The target is a sugar glycosyltransferase from Enterobacterales.

Target sequence: MDSIFKQLYRYTHARVMRHNENFWPYIAIQRADEDHIQKLSYCRKNVPLENLSDLHAKVSGDVTILATGPSINSLDLQKLSDTTFIGVNGAYHLRNNVKFSYYVIVDRGFVKQRANLVKDVLADKNLVLFTTVHCLNDMLKSVLLNDIQCRLAIIEDLSFKVFREKVMPYDYERYYREKNGIKIFPTEPRAGFSWDIRQGIFDAGTVAYWALQIAAWLGAHRILLAGVDMNNFDAPRFYESEGDKLPSFLSSNFESIIRPAFLHASRELGRANIKTYNLCLNSGLGDDIFEKTTPDVLFPQK

Starting minibinder sequence: SDVEAKLNDPEHVRRFLSALAAVKREFKLTNADVYEVASLRYYMQLGDEEAEREFQEKYGDALLAALERYGGDGVRFL

A model of the two together, with the target as the first chain:
């Protein structure tokens, strides 16, 4: 049974606004320079936010994106000395092995299924959490605003901006072509790369792609991908026949959306002189996208 | 909470939506005005004094009285 506010929102808005239906009247925002959400309130109480402009180029050196693929178990994390860590989703289980300076949670399913781990991330005063209003709204259903100790940085999916209409991939050029720092790729469906995350981020079906754009905004000179295996399509499918894959959006999305987005993003990062390495040697992202290597090669001596 | 139970009660929902539609017609409100009225009314009933001031300044007692007249108990969350 839907609340009065959700029913009123649905009755009075076109379907392209549906992604906003759980916000009103609990969430209010104010936008500023570069369409950045600069002020946010929850139930009319201010939510302290980091200014994304203050985070621009804050890191000088290596950034390691630490995801949750099983290849993490084969990786000697202590050899990744002198790097800034960005964790995503369940990577916080590694908090005793690495110190996270930045974190990314943009998956609403993760917020619901891993609520206790999310509470631990929210209680960590030493990190900046990048999250969406959608995720934050869900977190605040079970966590008091005053119990949040981390710093919060709000980012948006360019398809689902708060209190804006949904933007289909085929409309990206109409909406975003003239925006500084937004690169739209000639892929079908359209993908892109945001050099200015204040305006939003291109989702390519994985939080690792969000983290890649965030790492670029933070000023990474070199990006390391850890635990980005992208080989779950080969291993857990119950069979090896290529013509008999399960009809799933994950299989379809990898070849049609995820891999093309990473390929074009690799080229964009290369043009910006940002070398990106994949520490998962058997990753489904090929060497032509990101060079596969090991910590021993990148951090010789020890 | 008791507030959440009322927000999800189908009878309260129907009465509130009906009252909003009637007030919209009588006062020639835009859809944006209707959203603001509904939001301010909710927070007023939670004791938000600033929401009460905003409601009084923008819409006045006549609109509040009309909302209560059309909606009866359905427009009260507390």
């Amino acid at each position: 049974m839907d609340s009065i506010f959700k029913q009123l929102y649905r009755y009075t808005h076109a379907r392209v606004m549906r992604h906003n239906e759980n916000f009103w009247p609990y969430i209010a925002i104010q936008r500023a320079d570069e369409d950045h959400i600069q002020k946010l309130s929850y139930c009319r109480k201010n939510v302290p936010l980091e200014n994304l402009s203050d985070l621009h180029a804050k890191v000088s050196g290596d950034v390691t994106i630490l995801a949750t693929g099983p290849s993490i178990n084969s990786l000697d994390l202590q050899k990744l000395s002198d790097t800034t860590f960005i964790g995503v989703n369940g990577a916080y289980h590694l908090r005793n092995n690495v110190k996270f300076s930045y974190y990314v949670i943009v998956d609403r399913g993760f917020v619901k299924q891993r609520a206790n781990l999310v509470k631990d991330v929210l209680a960590d005063k030493n990190l900046v959490l990048f999250t969406t209003v959608h995720c934050l709204n869900d977190m605040l259903k079970s966590v008091l605003l005053n119990d949040i100790q981390c710093r919060l940085a709000i980012i948006e999916d360019l398809s689902f901006k708060v209190f804006r209409e949904k933007v289909m991939p085929y409309d990206y050029e109409r909406y975003y072509r003239e925006k500084n720092g937004i690169k739209i790729f000639p892929t079908e469906p359209r993908a892109g790369f945001s050099w200015d995350i204040r305006q939003g981020i291109f989702d390519a079906g994985t939080v690792a792609y969000w983290a890649l754009q965030i790492a670029a905004w933070l000023g990474a000179h070199r990006i390391l991908l850890a635990g980005v295996d992208m080989n779950n399509f080969d291993a857990p499918r119950f069979y090896e026949s290529e013509g008999d894959k399960l009809p799933s959006f994950l299989s379809s999305n990898f070849e049609s959306i995820i891999r093309p987005a990473f390929l074009h993003a690799s080229r964009e990062l290369g043009r910006a002189n940002i070398k990106t390495y994949n520490l998962c040697l058997n990753s489904g992202l090929g060497d032509d996208i990101f060079e596969k290597t090991t910590p021993d090669v990148l951090f010789p001596q020890k | 909470s008791d507030v959440e139970a009322k927000l999800n009660d189908p009878e309260h929902v129907r009465r509130f939506l009906s009252a909003l539609a009637a007030v919209k017609r009588e006062f020639k409100l835009t859809n944006a005005d209707v959203y603001e009225v509904a939001s301010l009314r909710y927070y007023m009933q939670l004791g938000d004094e600033e929401a009460e001031r905003e409601f009084q300044e923008k819409y006045g007692d006549a609109l509040l009285a009309a909302l209560e007249r059309y909606g009866g108990d359905g427009v009260r969350f507390l």

All structures and changes in binding described here are computational predictions, and none has been checked by experiment.

## Mutant 1: A51L

The replacement A51L, in the binder's fourth helix, ranks worse than the starting design and is dropped. Leucine adds hydrophobic bulk where alanine has only a methyl group. Neither design can be placed reliably on the target, however, so contacts cannot explain the difference.

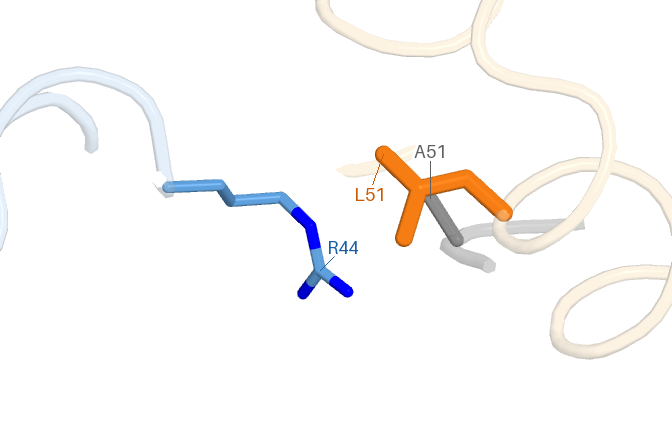
A51L beside target Arg44, with the old side chain in gray, the new one in orange and the target in blue. Dashes in these pictures mark polar contacts in a single prediction; the text counts only contacts that most of the models share.

## Mutant 2: L7A

L7A, in the first helix, leaves predicted binding about the same, and the starting design stays. The binder's position is uncertain with either residue, so the tie says little about what this side chain could contribute to a settled interface.

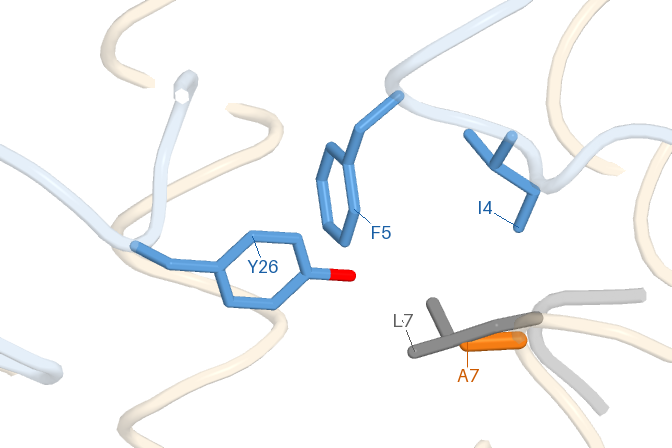
L7A with target Ile4, Phe5 and Tyr26.

## Mutant 3: N8H

N8H, also in the first helix, is predicted to improve binding, and this mutant becomes the best design so far. The model now settles on a binding arrangement, in which binder His8 rests against Asp2 and Ser3 near the start of the target chain. The imidazole ring may offer this loop a broader packing surface than asparagine's amide does.

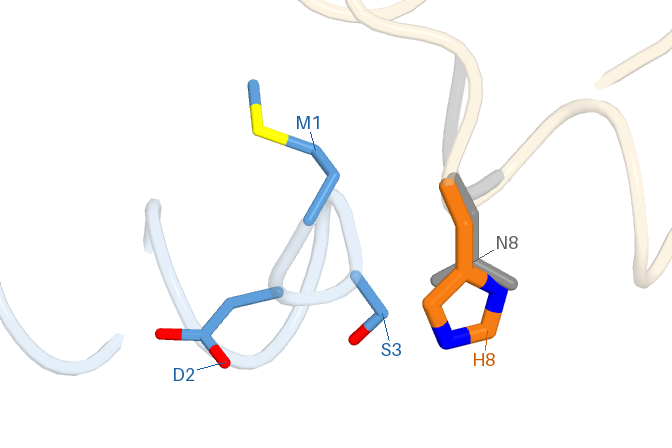
N8H with target Met1, Asp2 and Ser3.

## Mutant 4: H12V and D48W

Together, H12V and D48W rank worse than the best design so far, and neither is kept. Binder position 12, in the second helix, only grazes target Ile4 as either histidine or valine. Binder Asp48, in a loop, forms a salt bridge with target Arg44, whereas tryptophan merely brushes target Cys43.

Losing the charge pair is the likeliest cost, and a new hydrogen bond from binder His8 to the backbone of target Met1 apparently does not repay it. Still, the replacements come together, so neither can be blamed alone.

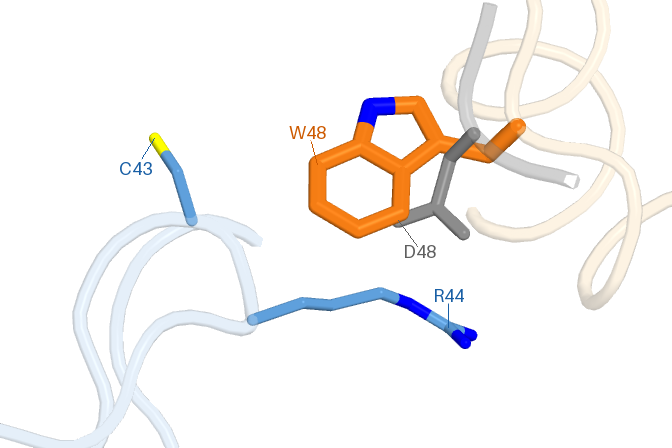
D48W with target Cys43 and Arg44.

## Mutant 5: L7W

L7W is predicted to impair binding and is discarded. In the best design so far, binder Leu7 lies against target Ile4 and Phe5, and its backbone forms a hydrogen bond with that of Ile4. With tryptophan, the binder has no dependable placement. The large indole may be hard to fit where the two backbones approach so closely.

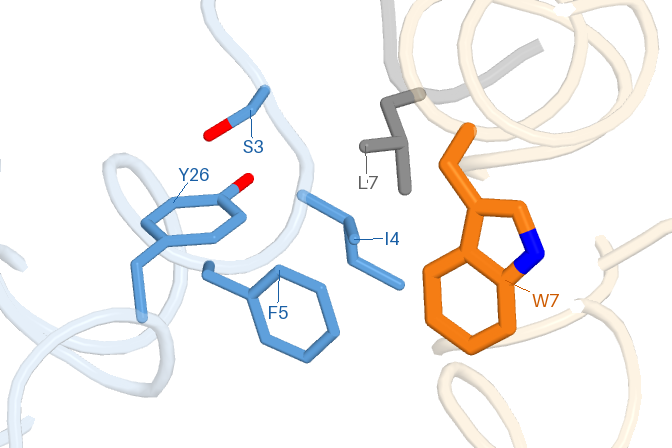
L7W with target Ser3, Ile4, Phe5 and Tyr26.

## Mutant 6: H8N and E50D

Combining H8N with E50D gives a mutant that ranks worse, so both are left behind. H8N removes the ring that lies against target Asp2 and Ser3, while E50D shortens a fourth-helix side chain that only just reaches target Arg44. The binding arrangement becomes uncertain again. This fits the earlier gain from His8, although E50D may share the responsibility.

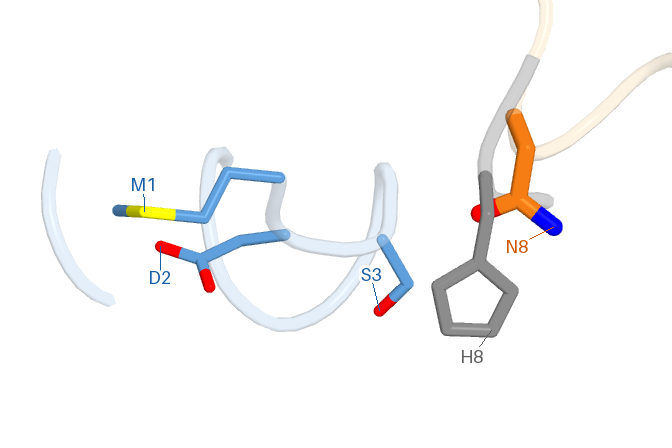
H8N with target Met1, Asp2 and Ser3.

## Mutant 7: A51D

With A51D the design ranks far worse, and alanine stays. Binder Ala51 lightly touches target Arg44, so an acid here might seem a natural partner, yet the mutant no longer docks convincingly. Since leucine also fared worse at this position, in the starting design, a reasonable inference is that it favors a small side chain. A nearby opposite charge helps only if the geometry allows pairing.

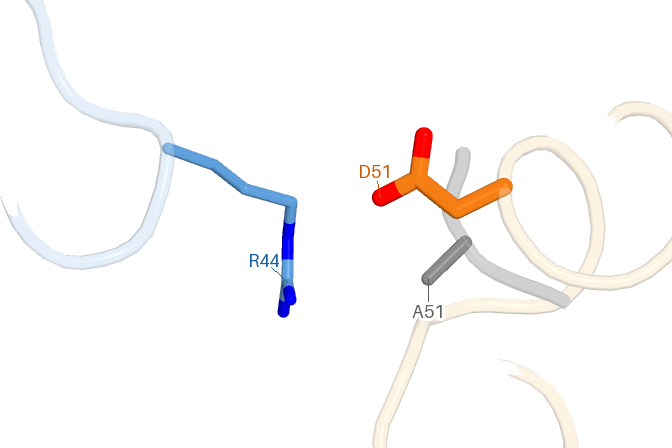
A51D beside target Arg44.

## Mutant 8: S39N

S39N, in the third helix, is predicted to impair binding and is not retained. Binder Ser39 sits against target Pro25, but with asparagine the model cannot settle on a complex. Both side chains are polar, which suggests that the added size is the difficulty.

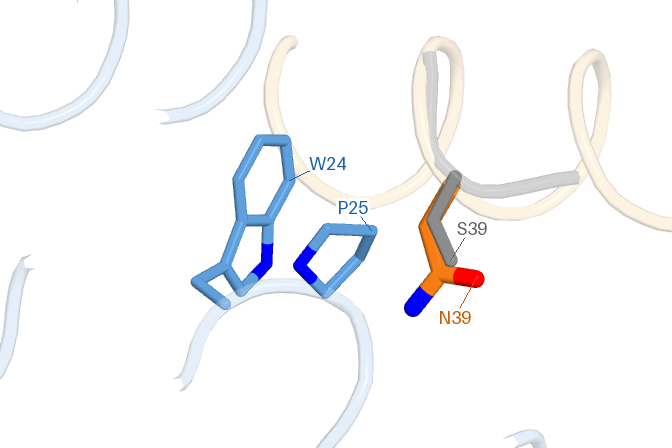
S39N with target Trp24 and Pro25.

## Mutant 9: L20A

The second-helix replacement L20A ranks far worse, so leucine remains. Binder Leu20 makes only glancing contact with target Leu8, yet trimming it leaves the binder without a reliable position. So slight a contact does not explain so large a loss. The leucine may instead support the packing of the binder's own helices.

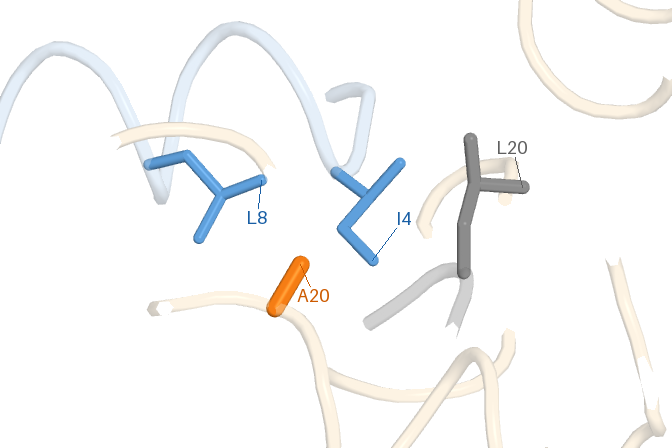
L20A with target Ile4 and Leu8, the old binder laid onto the new pose.

## Mutant 10: S39L

S39L is predicted to impair binding severely and is rejected. Serine's contact with target Pro25 again gives way to an uncertain complex. Polar asparagine and hydrophobic leucine both do worse here, pointing to limited room more than to a preference about polarity.

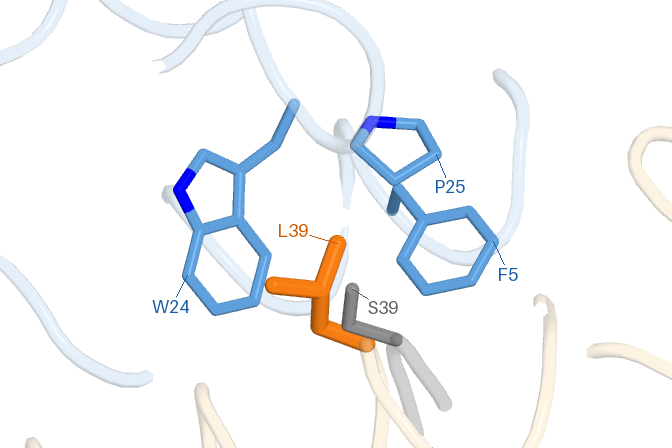
S39L with target Phe5, Trp24 and Pro25.

## Mutant 11: L7K and Y35M

The mutant carrying L7K and Y35M ranks far better, and both replacements join His8 in the best design so far. Binder Lys7 keeps leucine's backbone hydrogen bond with target Ile4 and its packing against Phe5. It gives up packing against Ile4 but adds a hydrogen bond to target Tyr26. Lysine can suit such a site because its hydrocarbon stem packs while its amino tip reaches a polar group.

In the third helix, binder Tyr35 contacts target Leu8, Thr12, His13 and Trp24, with a hydrogen bond to Thr12. The slimmer, more flexible Met35 keeps His13 and Trp24 and exchanges the others for Tyr9.

Elsewhere, binder His8 gains a hydrogen bond to the backbone of target Met1, binder Leu17 meets target Ile4, and binder Asn31 meets target Thr12. The whole binder may be seated more snugly, but the gain cannot be assigned to either replacement alone.

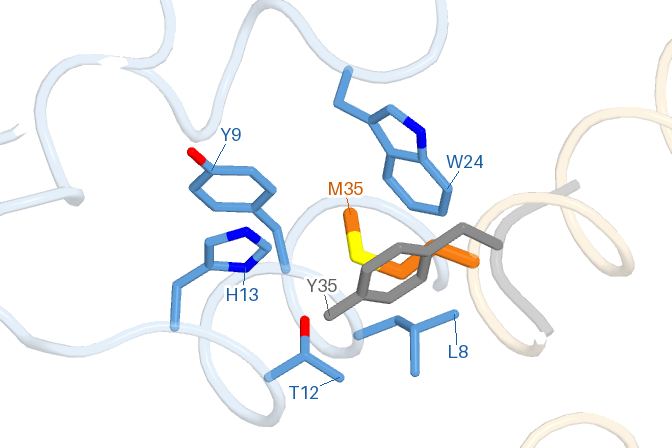
Y35M with target Leu8, Tyr9, Thr12, His13 and Trp24.

## Mutant 12: E54D

E54D, in the fourth helix, ranks worse and is set aside. Both acids form a salt bridge with target Arg44, but in the mutant binder Asp48 no longer packs against that arginine. Aspartate is one methylene shorter than glutamate, so preserving the bridge may shift the arginine or the binder at a neighbor's expense.

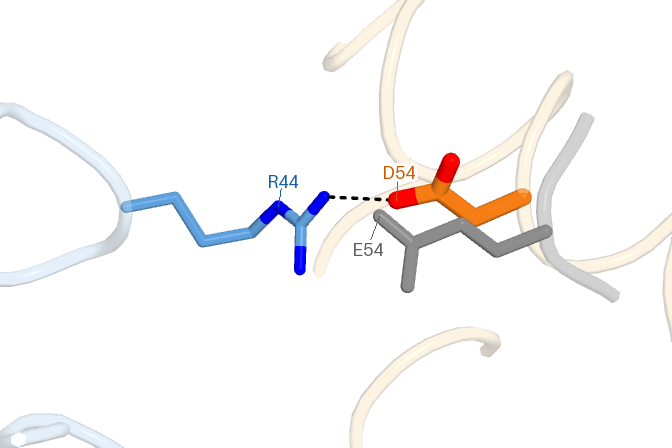
E54D beside target Arg44.

## Mutant 13: R41Y

R41Y, in the third helix, is predicted to improve binding and is carried into the best design so far. Neither arginine nor tyrosine makes lasting contact with the target here, so the interface offers no explanation. An effect on the binder's own packing or overall charge is possible.

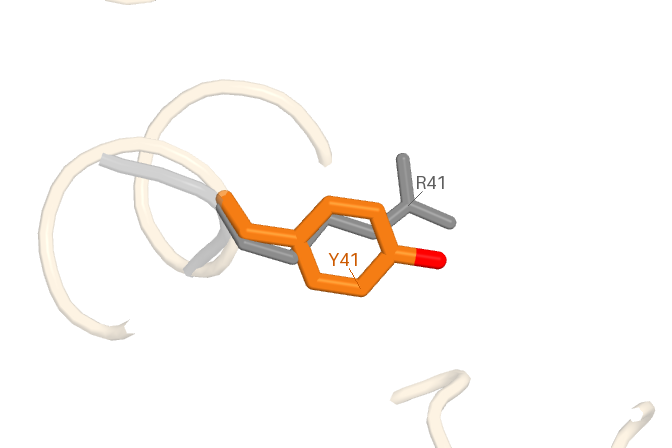
R41Y, with no target residue close enough to be drawn.

## Mutant 14: N31D

N31D makes little difference to the ranking, and asparagine is kept. This third-helix position rests against target Thr12 with either residue. Their shapes are similar, and the contact seems to tolerate the added negative charge without benefiting from it.

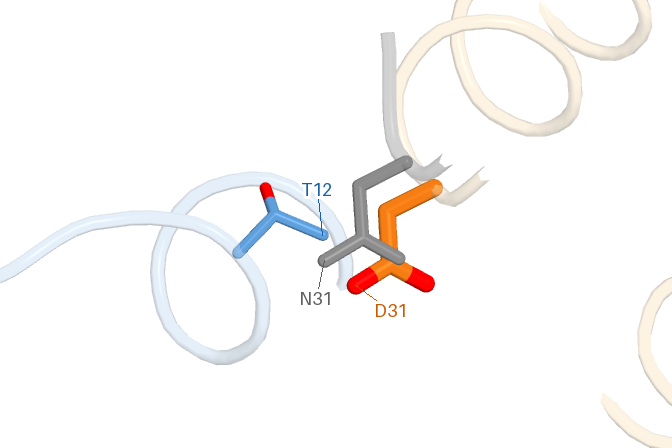
N31D beside target Thr12.

## Mutant 15: S39A

Predicted binding is essentially unchanged by S39A, so serine stays. Both residues fit against target Trp24 and Pro25, which suggests that the hydroxyl is dispensable. Taken with the asparagine and leucine results, this points to small size as the main requirement.

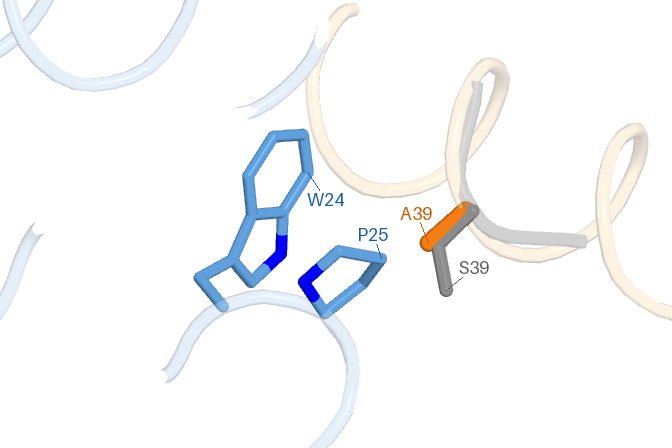
S39A with target Trp24 and Pro25.

## The final design

The best design overall is mutant 13, which carries L7K, N8H, Y35M and R41Y. It ranks far better than the start, and its interface is modelled with confidence.

Final sequence: SDVEAKKHDPEHVRRFLSALAAVKREFKLTNADVMEVASLYYYMQLGDEEAEREFQEKYGDALLAALERYGGDGVRFL

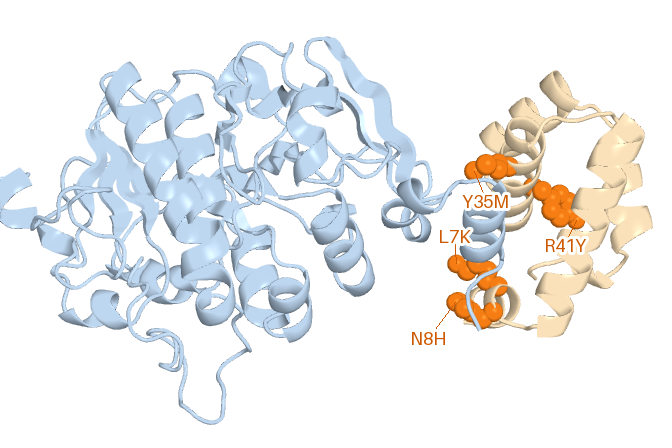
The whole final complex, with the target in pale blue, the binder in pale orange and the side chains that differ from the start as orange spheres.

## What the predictions favor

Near the start of the target chain, the predictions favor binder His8 against Asp2 and Ser3, and a backbone hydrogen bond from binder position 7 to Ile4. Binder Val13, Phe16, Leu17, Tyr42 and Phe77 supply hydrophobic and aromatic cover for target Ile4, Phe5 and Leu8. The long, flexible binder residues Lys7 and Met35 are favored as a pair, with lysine reaching target Tyr26 and methionine lying among target Tyr9, His13 and Trp24.

Against target Trp24 and Pro25, binder position 39 does best with serine or alanine. Around target Arg44, the favored arrangement has salt bridges from binder Asp48 and Glu54, with Tyr43 and a small Ala51 packed alongside. Binder Leu20 and Tyr41 are also preferred, despite little or no contact with the target.

The predictions argue against larger side chains at binder positions 39 and 51, tryptophan at position 7, and shortening Leu20 or Glu54. Less certainly, they also argue against giving up the charge of Asp48.